A nanobody against the ribosomal silencing factor RsfS

The surface of bacterial RsfS that this nanobody covers is built from strands, neighboring helical segments and the loops around them. It is rich in aromatic and aliphatic side chains, with acidic residues among and beside them. All structures and binding effects described here are predicted by computation and have not been measured.

Target sequence: MTEEDAYKTARQVVEYALTKKAQDIWLMHIGHLSSIADYFVICQGDSEVQVRAIADAIVDGMQDEGVQVWHREGYDYLHWVLLDYVDVVVHVFHKDTRPFYGLERLWGDAEKEIFSE

Starting nanobody: QLQLVETGGGLVKPGGSLRLSCVVSGFTIRGHFMAWVRQAPGKELEWVSTILALAGATQYEDSVRGRFTISTDNAKNTLYLQMSSLKPEDTAVYYCARARGPIPDDYDGFDPWGQGTQVTVSS

In silico complex, binder last:
């Protein structure tokens, strides 16, 4: 099932993000609210270096699982890195940028799981 | 080959509405920051609005907030700007462009650009 496979992908993303100490990880079920994706994974790093490390850990780890990122964006500025796994969209924010956009509030009706170190 | 084509401009009276369209080919807009930027005669470029469809996130320049709505139809790979309560100050050529980030502060990183569509607000 596509949505069950998307959930497994989202959970794998969370595990790789934790390896670089990503903070305030939100796994949000978007699929019944929008056709954008089945899940968002939203997390943050404290610095541009950590944002890059989190994003790289996700991309490399998922590649080792045989899952290729379809599109990625935001590497030039490292304040909002987007990793598009089609059914799962990953948002890696710099801590200063995340509250400004407030994706969690925008999608406040979504069911969610929150992960902390 | 990347191509952006704007349509929907025209002459409208103050208080009127227009809907601009930007049909995109060569890349998928859903994963990119897409923006509307305008230029009045003899003036500098002015950012109007940005959308990232994958996030459902939008941002607006203060003078258009509440009057303009940016949106996408990802199945048609098309960006829109719904303009309402138009004022003479909104007269400009409107461009769609792919931006590098959510809030642009210079335009050198925008690529590609459309050719623009003229909006004229006049009595």
């Amino acid at each position: 099932m596509t949505e069950e496979d998307a959930y497994k992908t989202a959970r794998q993303v969370v595990e790789y993000a934790l390896t670089k100490k990503a903070q305030d990880i939100w796994l949000m079920h978007i699929g019944h609210l929008s056709s954008i994706a089945d899940y968002f994974v939203i997390c943050q790093g404290d610095s541009e270096v950590q944002v890059r490390a989190i994003a790289d850990a996700i991309v490399d780890g998922m590649q080792d699982e045989g899952v290729q990122v379809w599109h990625r964006e935001g590497y030039d500025y490292l304040h909002w890195v987007l990793l598009d796994y089609v059914d799962v969209v990953v948002h890696v924010f710099h801590k200063d940028t995340r509250p400004f956009y407030g994706l969690e509030r925008l999608w406040g009706d979504a069911e969610k799981e929150i992960f902390s170190e | 080959q990347l191509q952006l084509v704007e349509t929907g401009g025209g002459l409208v009276k103050p208080g009127g509405s227009l809907r601009l369209s930007c049909v995109v080919s060569g890349f998928t807009i859903r994963g990119h920051f897409m923006a509307w930027v305008r230029q009045a005669p003899g003036k500098e470029l002015e950012w109007v609005s940005t959308i990232l469809a994958l996030a459902g996130a939008t941002q607006y320049e203060d003078s258009v907030r509440g009057r303009f709505t940016i949106s996408t139809d990802n199945a048609k790979n098309t960006l829109y700007l719904q303009m309402s309560s138009l004022k003479p100050e909104d007269t400009a050529v409107y461009y769609c462009a792919r931006a590098r980030g959510p809030i642009p502060d210079d335009y050198d990183g925008f690529d590609p650009w459309g050719q623009g569509t003229q909006v004229t607000v006049s009595s």

Numbering runs sequentially along each chain and follows no antibody scheme. At the start, the binder's CDR1 makes polar contacts through R30 and G31, while its F33 rests on target E73 and W80. CDR2 lies across the strands and helices, and CDR3 reaches target D76, Y77, W80, F100 and Y101. Each variant is made from the best design so far, called the incumbent, and is judged against it.

The first variant carries A55V in CDR2. Binder A55 sits against target W80 and L103, and its backbone forms a hydrogen bond with W107. Predicted affinity declines from that of the incumbent. The variant has no reliably modelled pose, so its contacts are unknown, but a branched side chain may need more room than the site offers. Alanine stays.

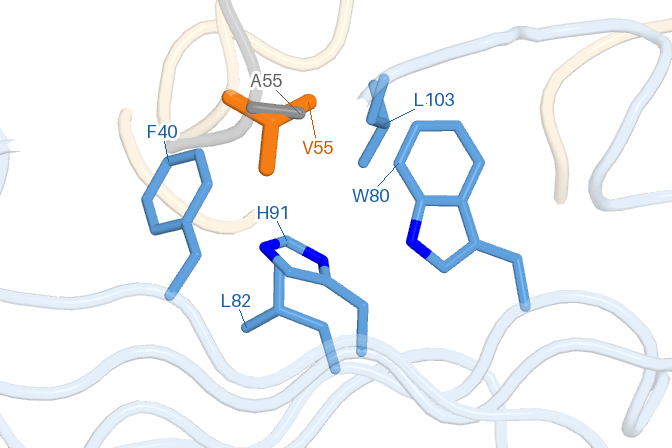
A55V, with the old side chain in gray, the new one in orange, and target F40, W80, L82, H91 and L103 in blue. In every panel, a dashed line is a polar contact in that particular model; some don't hold up in repeat predictions, and the text doesn't count them.

R30G removes a CDR1 side chain that forms a salt bridge with target D84 and a hydrogen bond to the backbone of I36. Against the target, this variant is predicted to perform worse than the incumbent. Its placement on RsfS is uncertain. Glycine cannot replace the arginine's charge or reach and may also loosen the loop, so R30, which is retained, probably acts as a polar anchor.

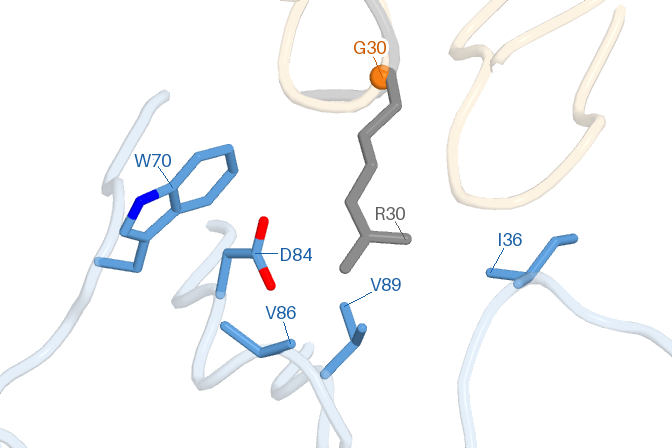
R30G laid onto the earlier design's pose, with target I36, W70, D84, V86 and V89.

A55M puts a long, flexible side chain in place of the alanine that touches target W80 and L103. In the model, the edit appears highly detrimental to binding, and it is dropped. No dependable pose emerges. Methionine is unbranched and nonpolar, which suggests that the difficulty here is one of size and extends beyond the shape of valine.

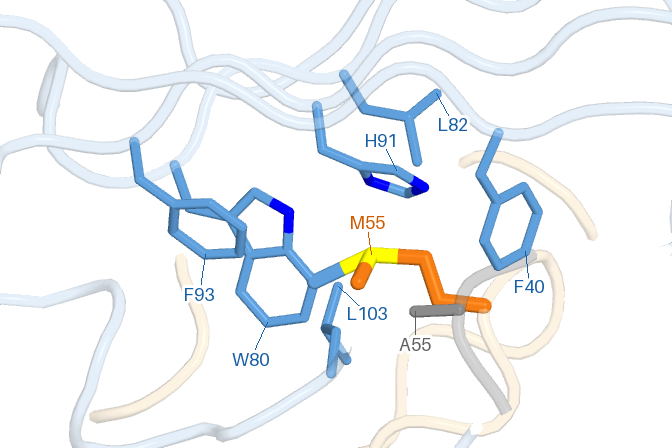
A55M among target F40, W80, L82, H91, F93 and L103.

L54Y alters the adjacent CDR2 leucine, which lies on the target strands at L82, D84 and V89. The computed call is that binding is sharply down. The complex cannot be modelled with confidence. A plausible reading is that the larger, rigid ring and its hydroxyl fit poorly where a compact aliphatic group sits well. Leucine remains.

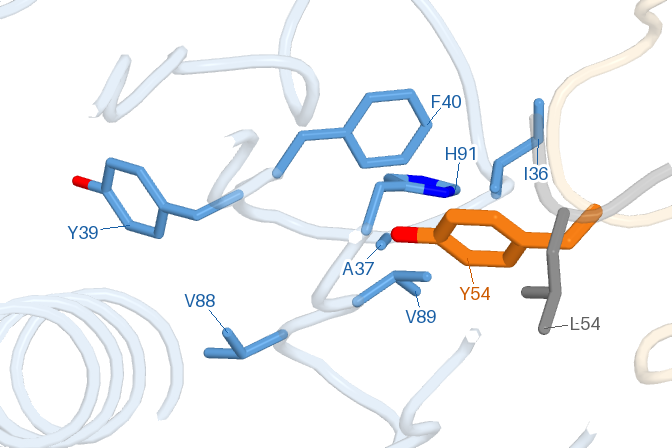
L54Y laid onto the earlier design's pose, with target residues including I36, F40, V89 and H91.

A55T introduces a hydroxyl where the binder's methyl group meets target W80 and L103. Expected affinity falls far below the incumbent's, and the edit is discarded. Again there is no trustworthy pose. Threonine is about as large as valine, so it may add the cost of burying a polar group to the crowding inferred for valine and methionine.

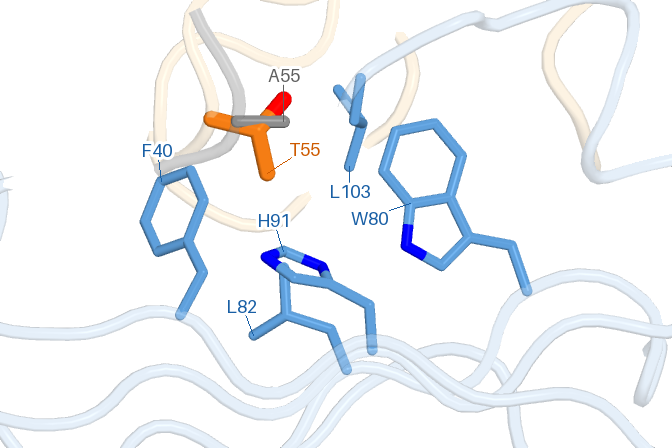
A55T with target F40, W80, L82, H91 and L103.

G56A adds a methyl group to a CDR2 glycine that only grazes target I36, L106 and W107. The variant is predicted to perform on par with the incumbent. The alanine now rests against target W107, while binder F33 loses contact with target E73 and binder P102 with target W80. The gain and losses may offset each other, and glycine is kept.

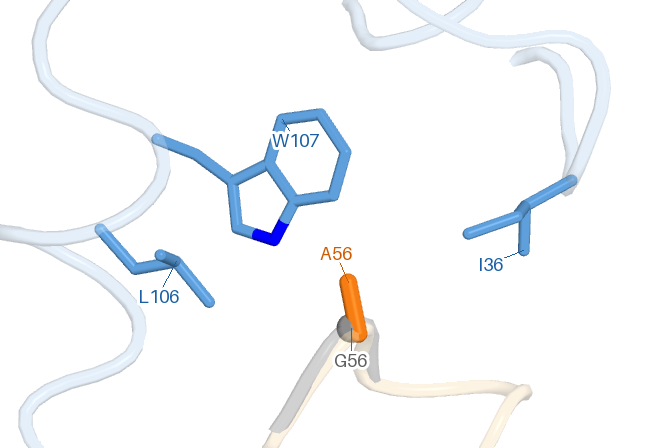
G56A beside target I36, L106 and W107.

A53S changes a CDR2 alanine that has only a glancing contact with target I36. The edit appears inconsequential for predicted binding. Serine brushes the same residue just as lightly, so its hydroxyl presumably finds neither a partner nor an obstacle on the target. The starting design remains the incumbent.

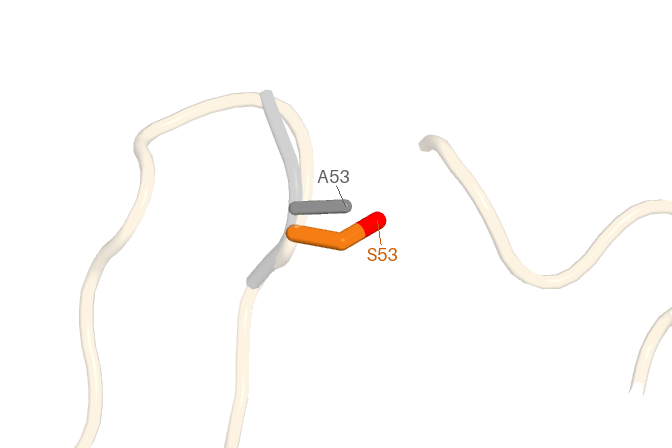
A53S, with no target residue near enough to be drawn.

L52M replaces the CDR2 leucine that lies against target W80 and L82. Here the call is that modelled binding is up, and the variant becomes the incumbent. Methionine touches the same residues, so the contacts alone do not explain the gain. Its longer, more flexible chain may settle more closely against the indole ring and the neighboring leucine.

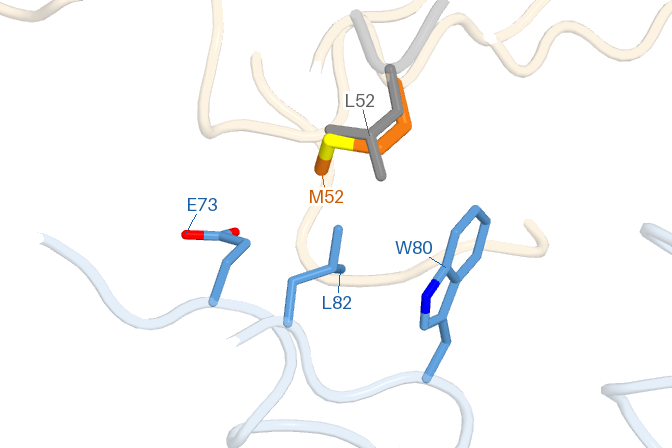
L52M with target E73, W80 and L82.

A57Y, made on the design carrying M52, enlarges a CDR2 alanine that contacts target Y101. Predicted affinity improves over the incumbent's, and the edit is carried forward. The tyrosine meets both target W80 and Y101, and binder R30 gains a hydrogen bond to the backbone of target V86. Meanwhile binder M52 parts from target W80, and binder Q59 from target F100 and Y101. An aromatic ring spanning strand and helix probably helps outweigh those losses.

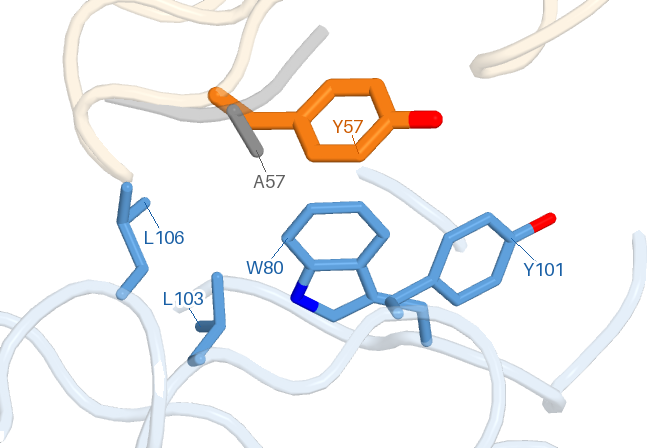
A57Y with target W80, Y101, L103 and L106.

M52L restores the original leucine in the presence of binder Y57, where methionine contacts only target L82. Against the target, the variant is computed to perform worse than the incumbent, so methionine stays. Leucine reaches both target W80 and L82, a reminder that touching more residues need not mean fitting better. The preference for methionine holds with either alanine or tyrosine at binder position 57.

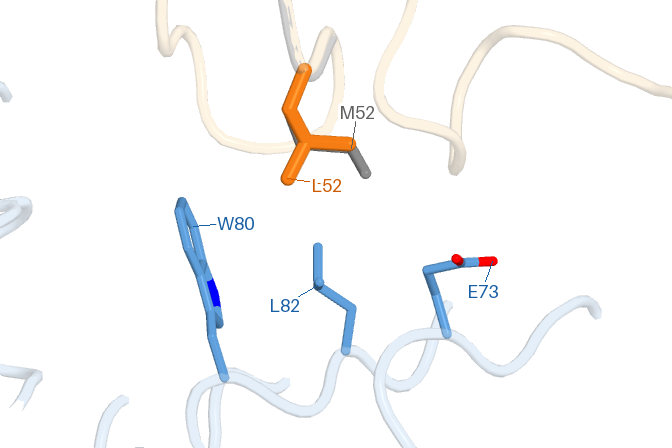
M52L with target E73, W80 and L82.

M52H places an imidazole ring where the binder's methionine rests on target L82. The edit appears strongly detrimental to modelled binding and is not adopted. The variant has no well-defined bound position. Histidine is rigid and polar, and the order of methionine, then leucine, then histidine suggests a site suited to nonpolar side chains, especially pliable ones.

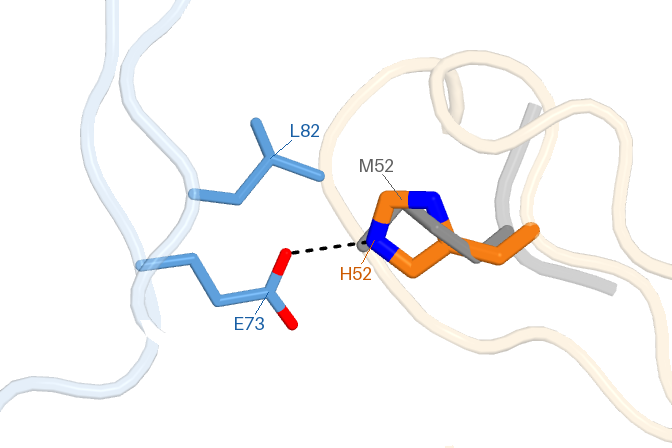
M52H beside target E73 and L82.

Y57R exchanges the binder ring that contacts target W80 and Y101 for a long, charged side chain. The prediction is that binding is steeply down. Yet arginine touches target W80, Y101 and L103 and forms a hydrogen bond to the backbone of Y101, so the contacts do not account for the result. Stripping water from a charge in these largely nonpolar surroundings may cost more than it returns. Tyrosine is retained.

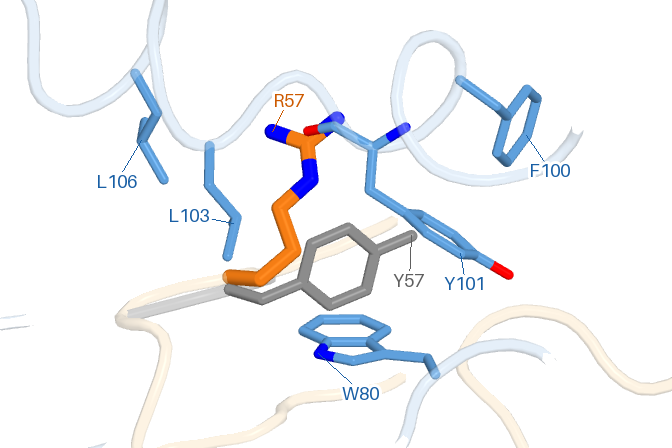
Y57R among target W80, F100, Y101, L103 and L106.

P102M edits CDR3, at a proline that sits against target W80 and Y101. Computed affinity rises above the incumbent's, and the variant takes its place. Methionine contacts target Y101. Elsewhere, binder M52 regains target W80 as binder Y57 leaves it, and binder F33 loses a contact with target L82. These mixed shifts give no clear cause, though releasing the proline's backbone constraint may let the loop adapt to the aromatic surface.

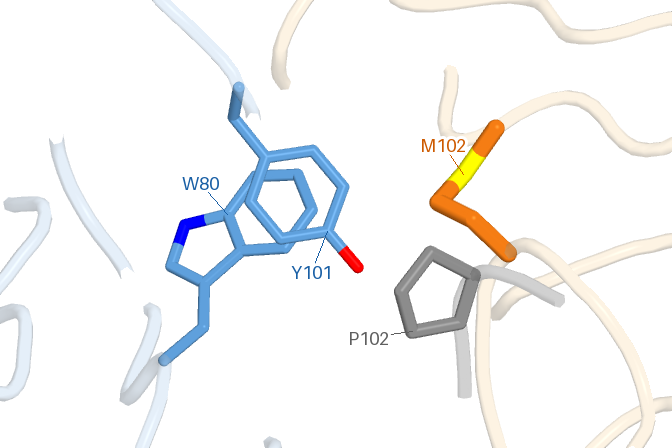
P102M with target W80 and Y101.

Y57W enlarges the binder ring, which in the current incumbent lies on target Y101. The variant is expected to perform far worse than the incumbent and is set aside. Tryptophan contacts target Y101 and L103, which does not by itself explain such a drop. Taken with alanine and arginine, it suggests that the site suits the particular size and shape of tyrosine, and that being aromatic is not enough.

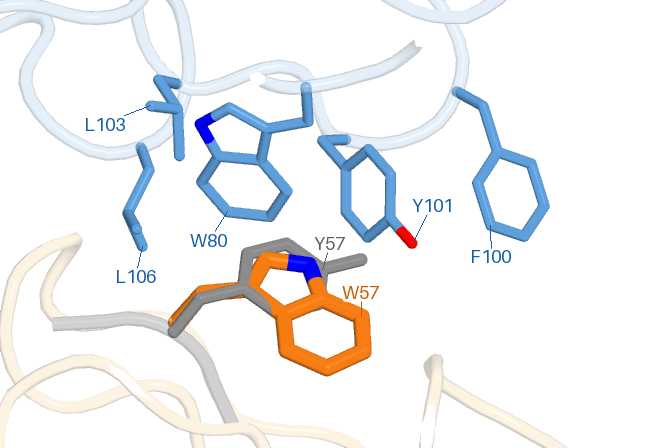
Y57W among target W80, F100, Y101, L103 and L106.

A53G removes the methyl group from the CDR2 residue that skims target I36. The edit appears beneficial to predicted binding and joins the incumbent. Glycine makes the same marginal contact, so any explanation is indirect. Since serine and alanine rank alike in the earlier background, the benefit may come from backbone freedom peculiar to glycine, helping the flanking binder residues M52 and L54 to seat.

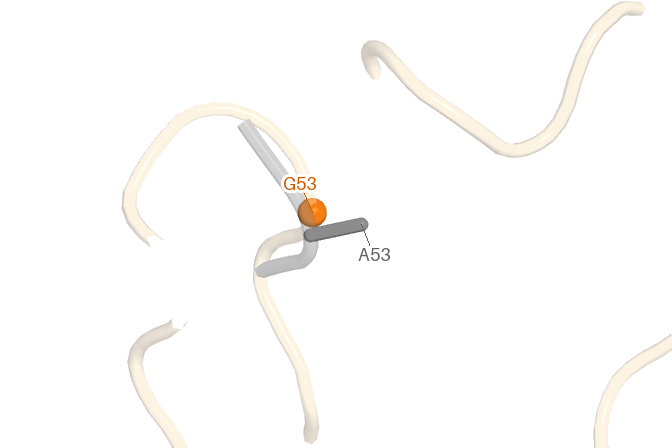
A53G, with no target residue close enough to be shown.

G56S gives a small polar side chain to the binder glycine that lightly touches target I36, L106 and W107. The computed call is that binding is down by a wide margin, and the incumbent stands. Serine makes the same faint contacts, but the backbone hydrogen bond from binder A55 to target W107 disappears. Because alanine is tolerated here, the hydroxyl may be what disturbs the loop, although the alanine variant belongs to a different background.

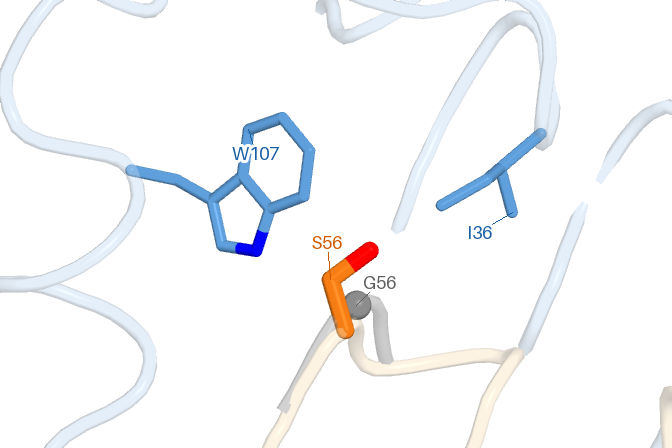
G56S beside target I36 and W107.

The best design of the series is L52M/A53G/A57Y/P102M. Its predicted binding is far better than that of the start, and its interface is modelled with confidence.

Final sequence: QLQLVETGGGLVKPGGSLRLSCVVSGFTIRGHFMAWVRQAPGKELEWVSTIMGLAGYTQYEDSVRGRFTISTDNAKNTLYLQMSSLKPEDTAVYYCARARGMIPDDYDGFDPWGQGTQVTVSS

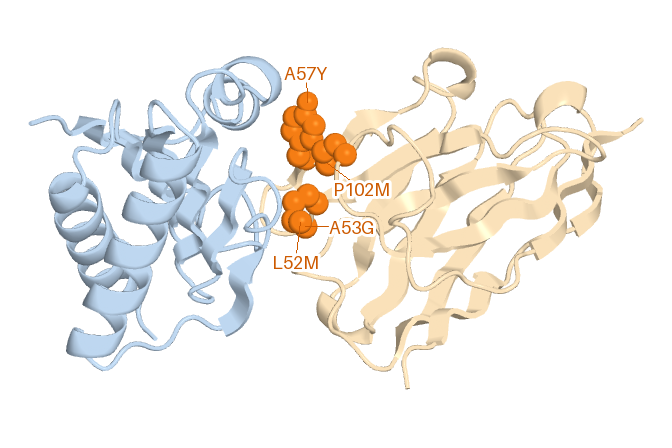
The whole final complex, with RsfS in pale blue, the nanobody in pale orange and the side chains that differ from the start as orange spheres.

The predictions favor a binder that covers the nonpolar surface around target W80 with closely fitted side chains, mostly from CDR2. In the final model, a flexible methionine at binder position 52 lies on target W80 and L82, and leucine at 54 on target L82, D84 and V89. A small alanine at 55 meets target W80 and L103 while its backbone bonds to W107, and tyrosine at 57 rests on target Y101 and L103. Glycine is favored at binder position 53 and is sufficient at 56. From the other loops, binder F33 covers target E73 and W80, and binder M102 covers target W80 and Y101.

Polar contacts frame this patch. Binder R30, favored over glycine, pairs with target D84 and bonds to the backbone of I36 and V86. Binder G31 and H32 engage target H71, and binder R100 pairs with target D76, though no variant tests these positions or F33. On the binder, the predictions argue against stripping the side chain from position 30, enlarging 55, or placing histidine at 52, tyrosine at 54, serine at 56, or arginine or tryptophan at 57. They favor side chains matched to the shape of this surface, with charge placed where the target offers an acidic partner.